# Editing a minibinder against a DUF2283 domain-containing protein

The target was a DUF2283 domain-containing protein from Bacillaceae.

Target sequence: MDARITYDTDAKLAYLYLFPASASYQIQETEELEVNPSLLLDIDSEGRIVGIELFGMLAEKIAPLSGAEHIYTMHDEMFSFYLSSQEVHATFVFNGIKFCFADADYQDFVGFDVIDSNLYERQLLMQLVKP

Starting binder sequence: RRTFKEIHYSPFFEGSPLEQAYRFGFVVRRKPFGPELKREVIEAIEELIEEAKDEDPEAVEALEDFKRLLEQ

Here is the predicted structure of the unmutated complex.
Amino acid sequence: MDARITYDTDAKLAYLYLFPASASYQIQETEELEVNPSLLLDIDSEGRIVGIELFGMLAEKIAPLSGAEHIYTMHDEMFSFYLSSQEVHATFVFNGIKFCFADADYQDFVGFDVIDSNLYERQLLMQLVKP
Amino acid sequence: RRTFKEIHYSPFFEGSPLEQAYRFGFVVRRKPFGPELKREVIEAIEELIEEAKDEDPEAVEALEDFKRLLEQ
């Protein structure tokens, strides 16, 4: 079974895989999200965000979802991941992903929308859609 | 551009060498690093081993294990 969200109590870190375990990719670089460095982005050679590492408060916020094997909901052909039902107050777009926050200072990450359907292929993300 | 160590070392400043080793292990253990980034990660591990080697042998042992996994 391939969890797409993991949390480690000793490390106090969480990791979110954006692609199914069967996907073939290699991480070429890691970058902090500009507006919130508690989100580290693992990026492949095509510029796809393949994984997100969460630190501190955000790691604790996503921890209840640890073990999830399917992460996306799909509405109007758009794939989204949300760890909270809080109202979105601010967004930040990077590499085809719209990161959503419950506050204007980008501290309270609540989820993301996949907005570049050419960069993030439908058949890849469909494998992680919740039943 | 910040290096892998600069990014992940900053979050580690507040822990013991052993806690830093566990954190680093979580970061590296299931990621398919490309060859260039993998080399950078191994170098970061080697630097952390050197920093811990006279202070915390348990941390050194953990970091050596992570290094071996990446070198497979």

All structures and outcomes were computed rather than measured, with each edit judged by comparing predicted interfaces.

## 1. Val27→Lys

Val27, in the binder's second helix, rested against the target's Glu53. With lysine there, predicted affinity decreased sharply, and the starting design remained the parent. The binder could not be placed reliably, so no contacts explained the loss. A long, charged side chain may have been hard to accommodate, even beside an acid.

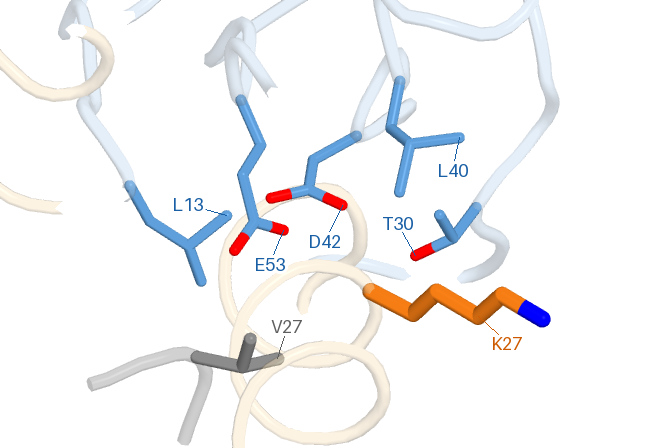
Val27→Lys overlaid on the parent's pose, with the old side chain in gray, the new one in orange, and target residues Leu13, Thr30, Leu40, Asp42 and Glu53 in blue. Here and below, any dashes link polar atoms that lie close in one sampled model; the discussion ignores those that don't recur across predictions.

## 2. Val27→Asp

The same valine, next to target Glu53, became aspartate. The predicted effect was strongly negative, and again no dependable binding arrangement emerged. Repulsion from Glu53 was plausible, but since both charges had failed, a preference for an uncharged side chain was the simpler inference.

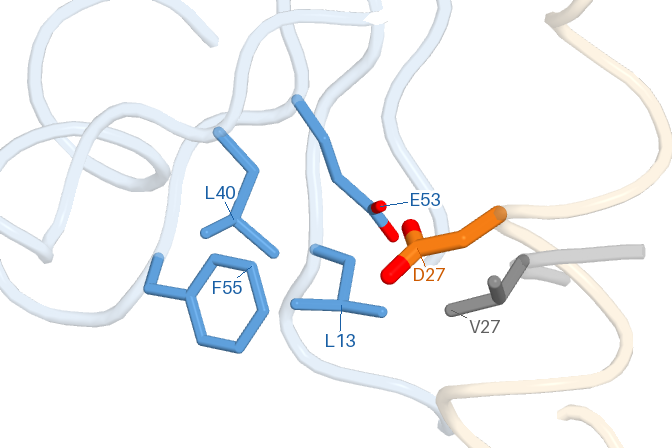
Val27→Asp overlaid on the parent's pose, near target Leu13, Leu40, Glu53 and Phe55.

## 3. Glu14→Gln

Glu14 lay in a binder loop and made no lasting contact with the target. Replacing its acid with an amide greatly improved predicted binding, and this design became the parent.

Gln14 made no lasting contact either. Elsewhere, binder Tyr22 gained contact with target Ala11, and binder Arg30 formed a hydrogen bond to target Thr6, while binder Phe33 and Leu37 loosened from target Ile27 and Gln28, respectively. The benefit was presumably indirect, perhaps from bringing less negative charge to a target face rich in acidic residues.

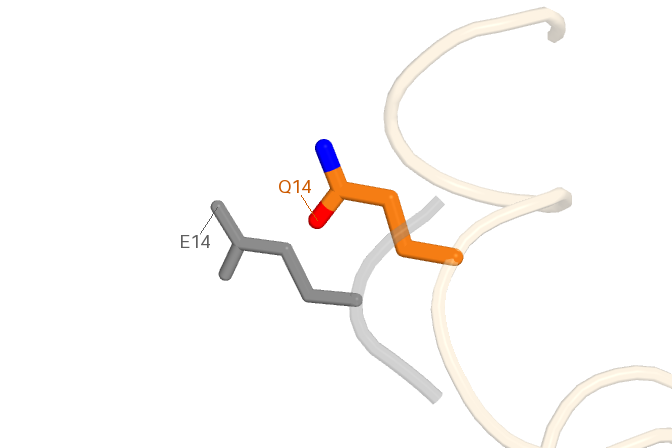
Glu14→Gln, with no target residue near enough to be drawn.

## 4. Arg30→Val

Arg30, in the binder's second helix, hydrogen-bonded to target Thr6 and met target Tyr17 through both packing and a backbone hydrogen bond. Valine reduced predicted binding substantially. It kept the backbone bond and touched target Tyr15, but lost the bond to Thr6, and a new salt bridge from binder Arg29 to target Asp8 did not compensate. Arginine's reach and charged tip probably mattered here.

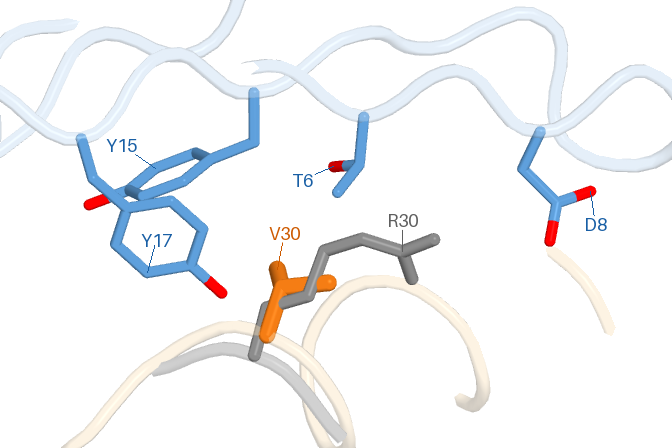
Arg30→Val beside target Thr6, Asp8, Tyr15 and Tyr17.

## 5. Lys31→Tyr

From a binder loop, Lys31 lay against target Tyr15, Ile27 and Asp42 and formed salt bridges with Asp42 and Glu53. Predicted affinity decreased steeply with tyrosine, which retained only the Ile27 contact. Lysine likely suited this site because its carbon chain could lie along nonpolar groups while its amine paired with the acids, something a neutral ring could not reproduce.

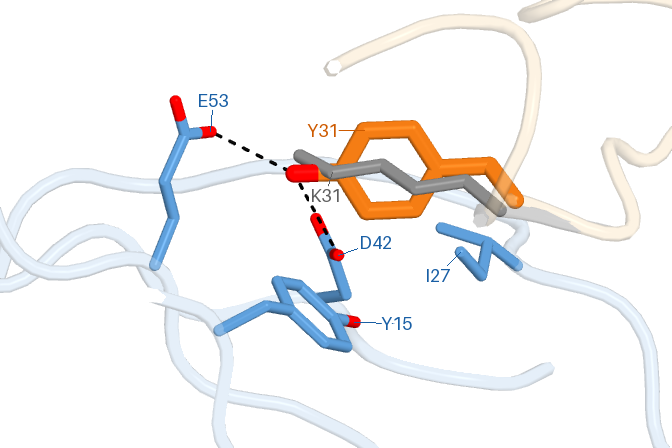
Lys31→Tyr among target Tyr15, Ile27, Asp42 and Glu53.

## 6. Arg23→Leu

Arg23, in the binder's second helix, leaned on target Ala11 and Leu13. Leucine had a large negative predicted effect. It touched the same residues, but neighboring binder Tyr22 came away from target Asp10 and Ala11. Nonpolar contact alone seemed insufficient, and arginine's length or charge may have helped seat the helix.

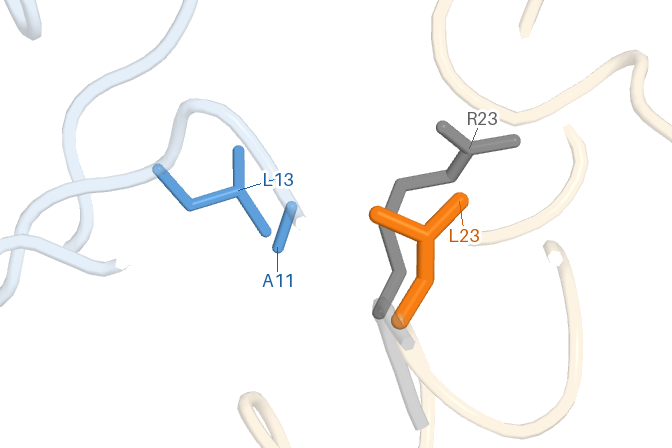
Arg23→Leu next to target Ala11 and Leu13.

## 7. Tyr22→Arg

Binder Tyr22, also in the second helix, sat against Asp10 and Ala11 in a target loop. Predicted binding was much reduced with arginine. The new side chain found no stable partner despite the nearby acid, and binder Arg30 lost its backbone hydrogen bond to target Tyr17. The flat tyrosine side chain probably fitted this loop better than a flexible, charged one.

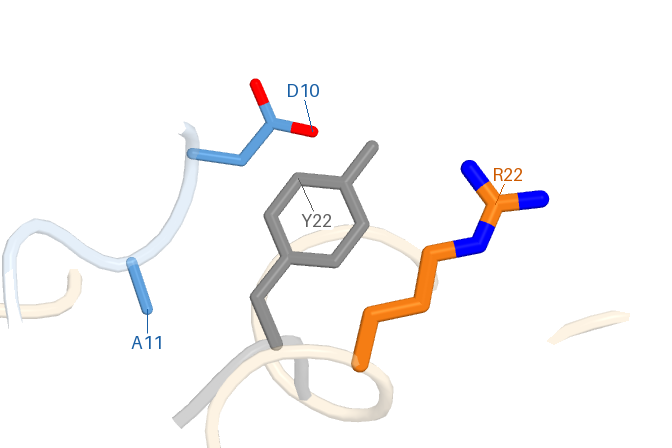
Tyr22→Arg with target Asp10 and Ala11.

## 8. Arg30→Ser

This design put a small polar residue in place of binder Arg30, the partner of target Thr6 and Tyr17. The result was a large decrease in predicted affinity. Serine only grazed Tyr17 and kept neither hydrogen bond. Although it carried a hydroxyl, it was probably too short to reach Thr6.

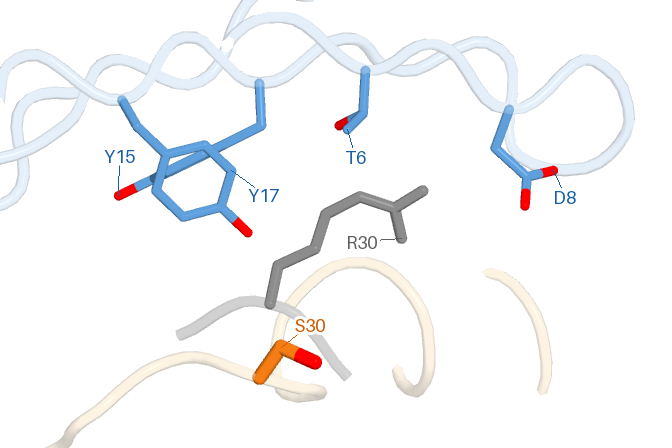
Arg30→Ser near target Thr6, Asp8, Tyr15 and Tyr17.

## 9. Phe26→Met

Phe26 extended from the binder's second helix across target Asp8, Ala11, Leu13, Ala14 and Tyr15. With methionine, the predicted effect was strongly negative. Of those contacts, only Asp8 and Ala11 remained, and binder Arg30 lost its bond to target Thr6. A slender, flexible chain apparently could not cover the patch as the broad ring had.

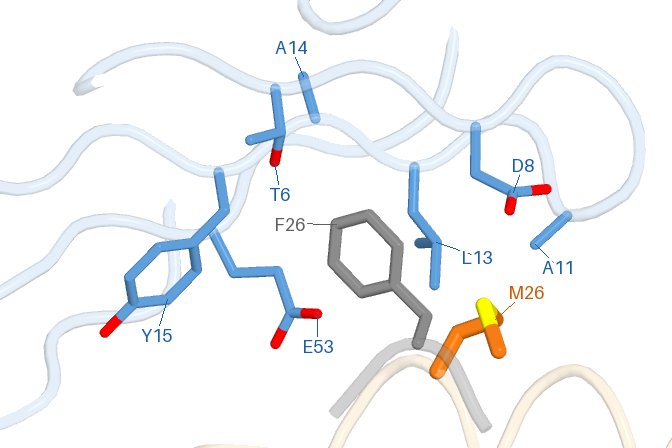
Phe26→Met amid target residues including Asp8, Ala11, Leu13, Ala14 and Tyr15.

## 10. Arg30→Met

Binder Arg30, bonded to target Thr6 and Tyr17, was exchanged for long, uncharged methionine. Predicted binding was heavily reduced. Methionine merely brushed Tyr17 and made neither hydrogen bond. Taken with valine and serine, this suggested that the position needed length and a hydrogen-bonding, charged tip together.

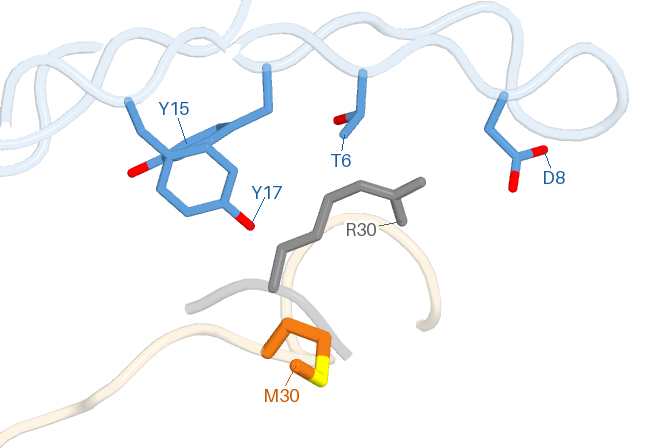
Arg30→Met alongside target Thr6, Asp8, Tyr15 and Tyr17.

## 11. Arg23→Gln

Glutamine replaced binder Arg23, which had touched target Ala11 and Leu13. Predicted affinity decreased greatly. Gln23 reached only Ala11, and binder Arg30 lost its hydrogen bonds to target Thr6 and Tyr17. Both neutral replacements at position 23 had disturbed other contacts along the helix, consistent with arginine helping to position it.

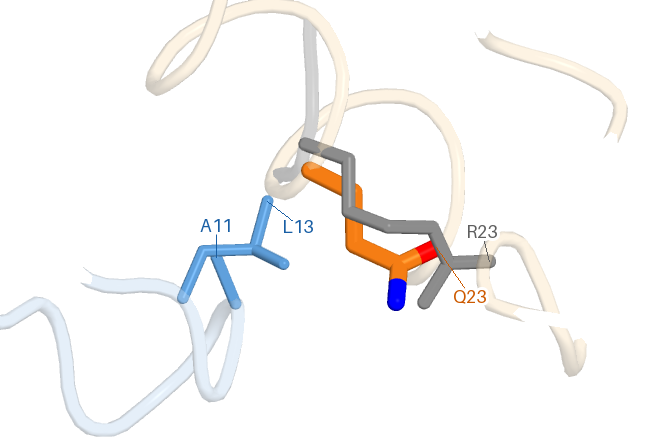
Arg23→Gln beside target Ala11 and Leu13.

## 12. Val27→Arg

In the Gln14 parent, binder Val27 only skimmed target Glu53. Arginine there had a strongly negative predicted effect, even though it formed a salt bridge with Glu53 and contacted target Leu13 and Phe55. Binder His8 lost its own hydrogen bond to Glu53, and binder Pro11 left Phe55. Arginine may have displaced existing partners, and together with lysine and aspartate it pointed to a site suited to a compact, neutral residue.

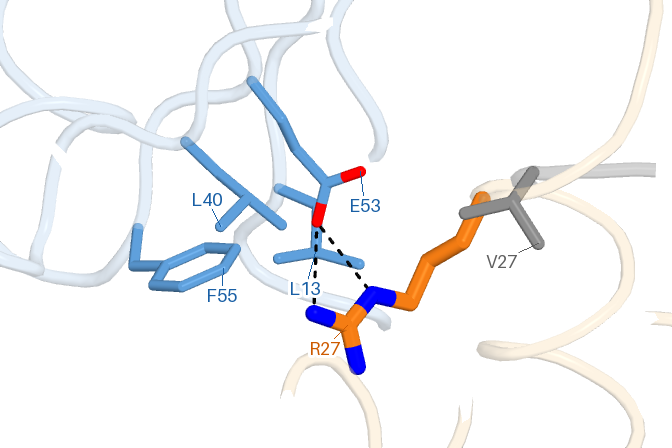
Val27→Arg among target Leu13, Leu40, Glu53 and Phe55.

## 13. Phe33→Val

Phe33, in a binder loop, made only glancing contact with target Gln26 and Ile27. Valine reduced predicted binding by a wide margin. It touched the same residues just as lightly, so its own contacts did not explain the result. Binder Pro32 no longer rested on Ile27, hinting that the loop had shifted.

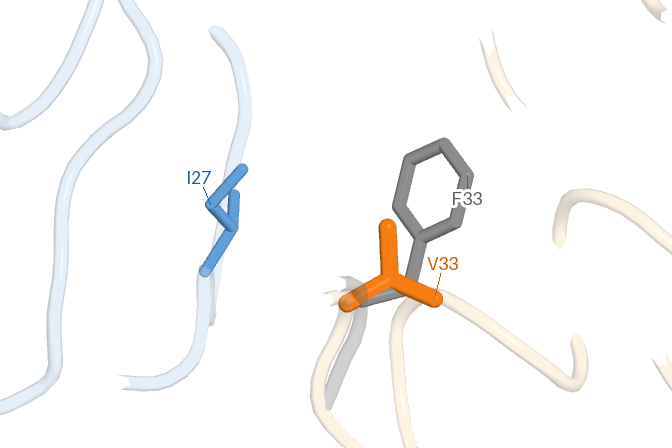
Phe33→Val near target Ile27.

## 14. Phe33→Tyr

This edit added a hydroxyl to binder Phe33, at the fringe of target Gln26 and Ile27. Predicted affinity decreased sharply. Tyrosine settled more firmly on Ile27, but binder His8 lost target Leu40 and Glu53, and binder Pro11 lost target Phe55. As with valine, the cause was unclear, though this position may have influenced how the whole binder sat.

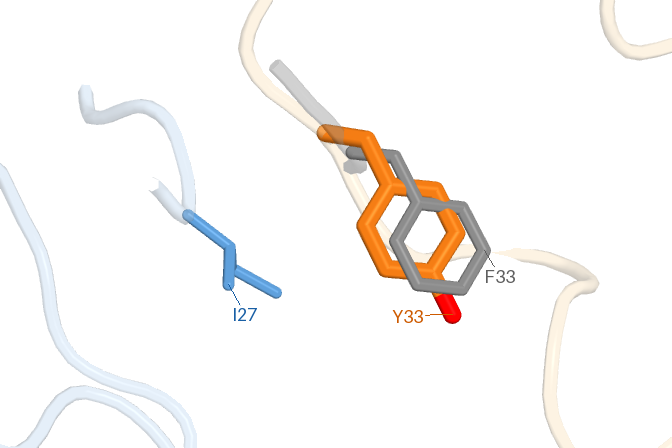
Phe33→Tyr next to target Ile27.

## 15. His8→Trp

His8, in the binder's first helix, touched target Leu40 and hydrogen-bonded to target Glu53. The predicted effect of tryptophan was large and negative. It held no consistent target contact, and nearby binder Pro11 separated from target Phe55. The larger ring probably could not fit where histidine had combined packing with a polar bond.

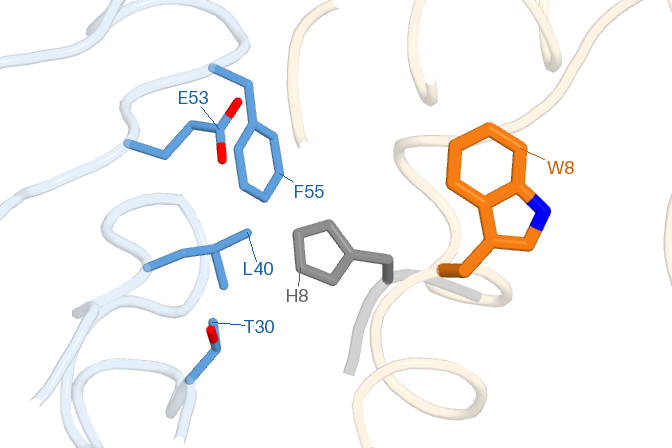
His8→Trp with target Thr30, Leu40, Glu53 and Phe55.

## 16. Tyr22→Glu

Glutamate took the place of binder Tyr22, which had lain on target Asp10 and Ala11. Predicted binding was severely reduced, and the complex was too uncertain for contacts to be read. Losing the ring while adding negative charge near target Asp8 and Asp10 was a plausible cause.

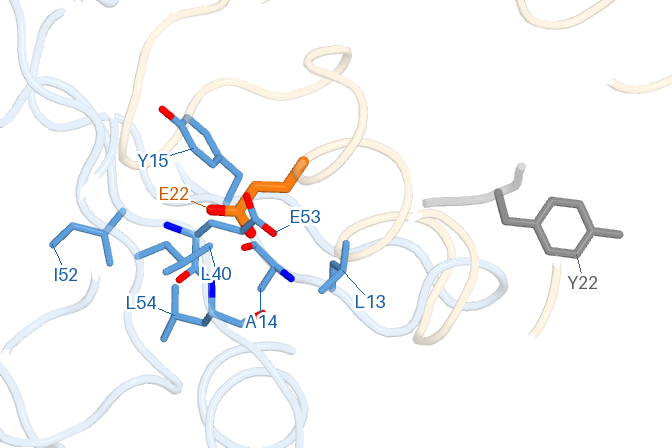
Tyr22→Glu overlaid on the parent's pose, with target residues including Leu13, Tyr15, Leu40 and Glu53.

## 17. Gly34→Phe

Gly34, in a binder loop, shared a backbone-to-backbone hydrogen bond with target Ile27. Phenylalanine brought a large decrease in predicted affinity. The bond survived and the ring reached target Gln26, but binder Pro32 lost its packing against Ile27, and binder His8 its bond to target Glu53. Glycine may have allowed a loop shape that a bulky residue strained.

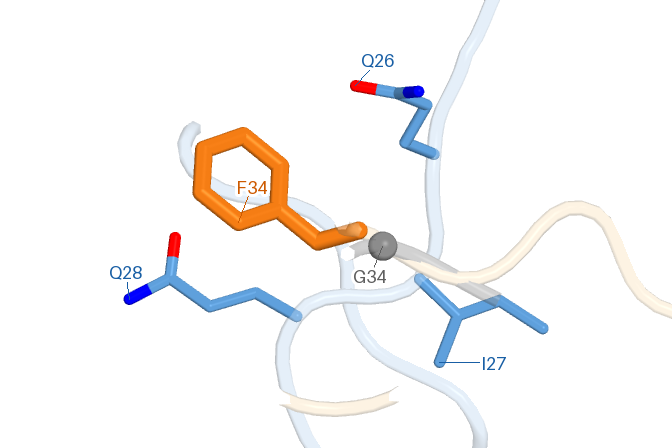
Gly34→Phe beside target Gln26, Ile27 and Gln28.

## 18. Tyr22→Phe

This design removed the hydroxyl from binder Tyr22, the neighbor of target Asp10 and Ala11. Predicted binding was greatly reduced. The ring kept both contacts and added target Asp8, yet the bond from binder Arg30 to target Thr6 disappeared. The local contacts did not explain the loss, but the replacements at position 22 together suggested that both ring and hydroxyl mattered.

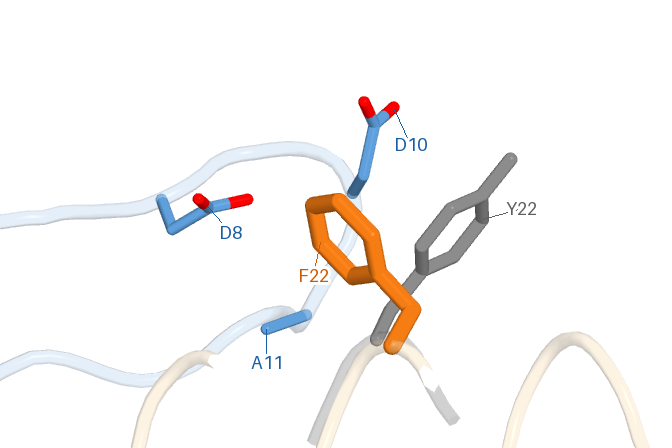
Tyr22→Phe near target Asp8, Asp10 and Ala11.

## 19. Pro11→Gln

Pro11, in the binder's first helix, rested on target Phe55. With glutamine, predicted affinity increased, and the edit was kept. Gln11 still lay against Phe55, while binder Leu37 lost contact with target Glu29. No new contact accounted for the gain. Glutamine may have suited the helix better, since proline lacks a backbone amide hydrogen.

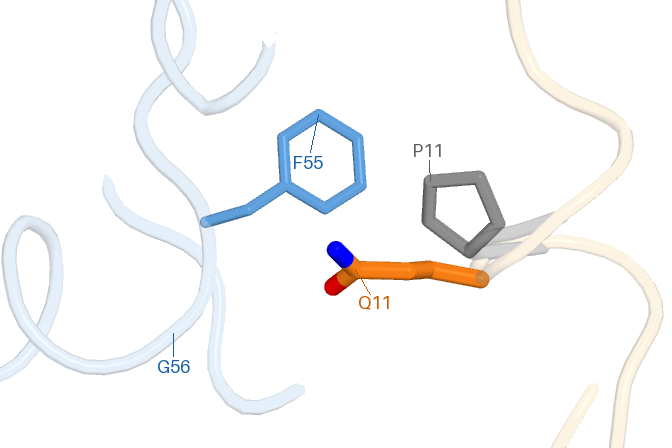
Pro11→Gln next to target Phe55 and Gly56.

## The resulting design

The best design carried Pro11→Gln + Glu14→Gln. Its predicted binding was much improved over the start, and its interface was modelled with confidence.

Final binder sequence: RRTFKEIHYSQFFQGSPLEQAYRFGFVVRRKPFGPELKREVIEAIEELIEEAKDEDPEAVEALEDFKRLLEQ

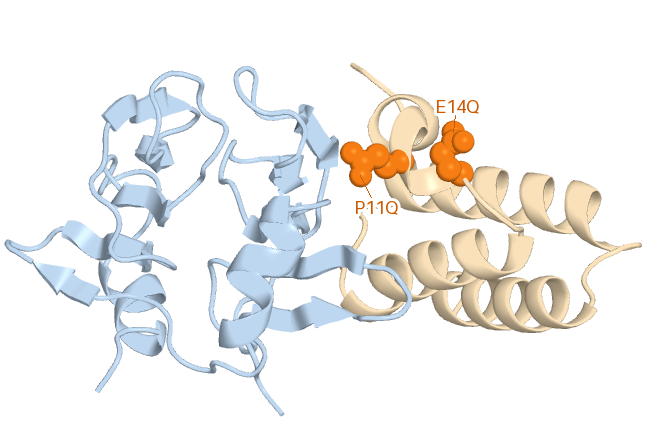
The whole final complex, with the target in pale blue, the binder in pale orange, and the Gln11 and Gln14 side chains as orange spheres.

## What the predictions favored

The predictions favored a binder that met this acidic target face with well-placed positive charges and aromatic rings. Binder Lys31 paired with target Asp42 and Glu53, binder Arg30 reached target Thr6 and Tyr17, and binder Arg23 lay over target Ala11 and Leu13. Phenylalanine was preferred at binder position 26, covering the patch around target Leu13 and Tyr15, and tyrosine at 22, against target Asp10 and Ala11. Histidine suited binder position 8, beside target Leu40 and Glu53. Glutamine was favored over proline at binder position 11 and over glutamate at 14, although the latter made no lasting target contact.

Binder Pro32 and Gly34 held target Ile27 through backbone hydrogen bonds, and that loop fared best with Phe33 and Gly34 intact. Binder Arg2 formed a salt bridge with target Glu32, and binder Ile7 and Leu37 added nonpolar contacts, though none of these three was edited.

The predictions disfavored charge at binder positions 22 and 27, neutral replacements at 23, 30 and 31, and bulkier rings at 8 and 34. Even adding a hydroxyl at 33 or removing one at 22 was costly, and new contacts often failed to make up for those lost elsewhere.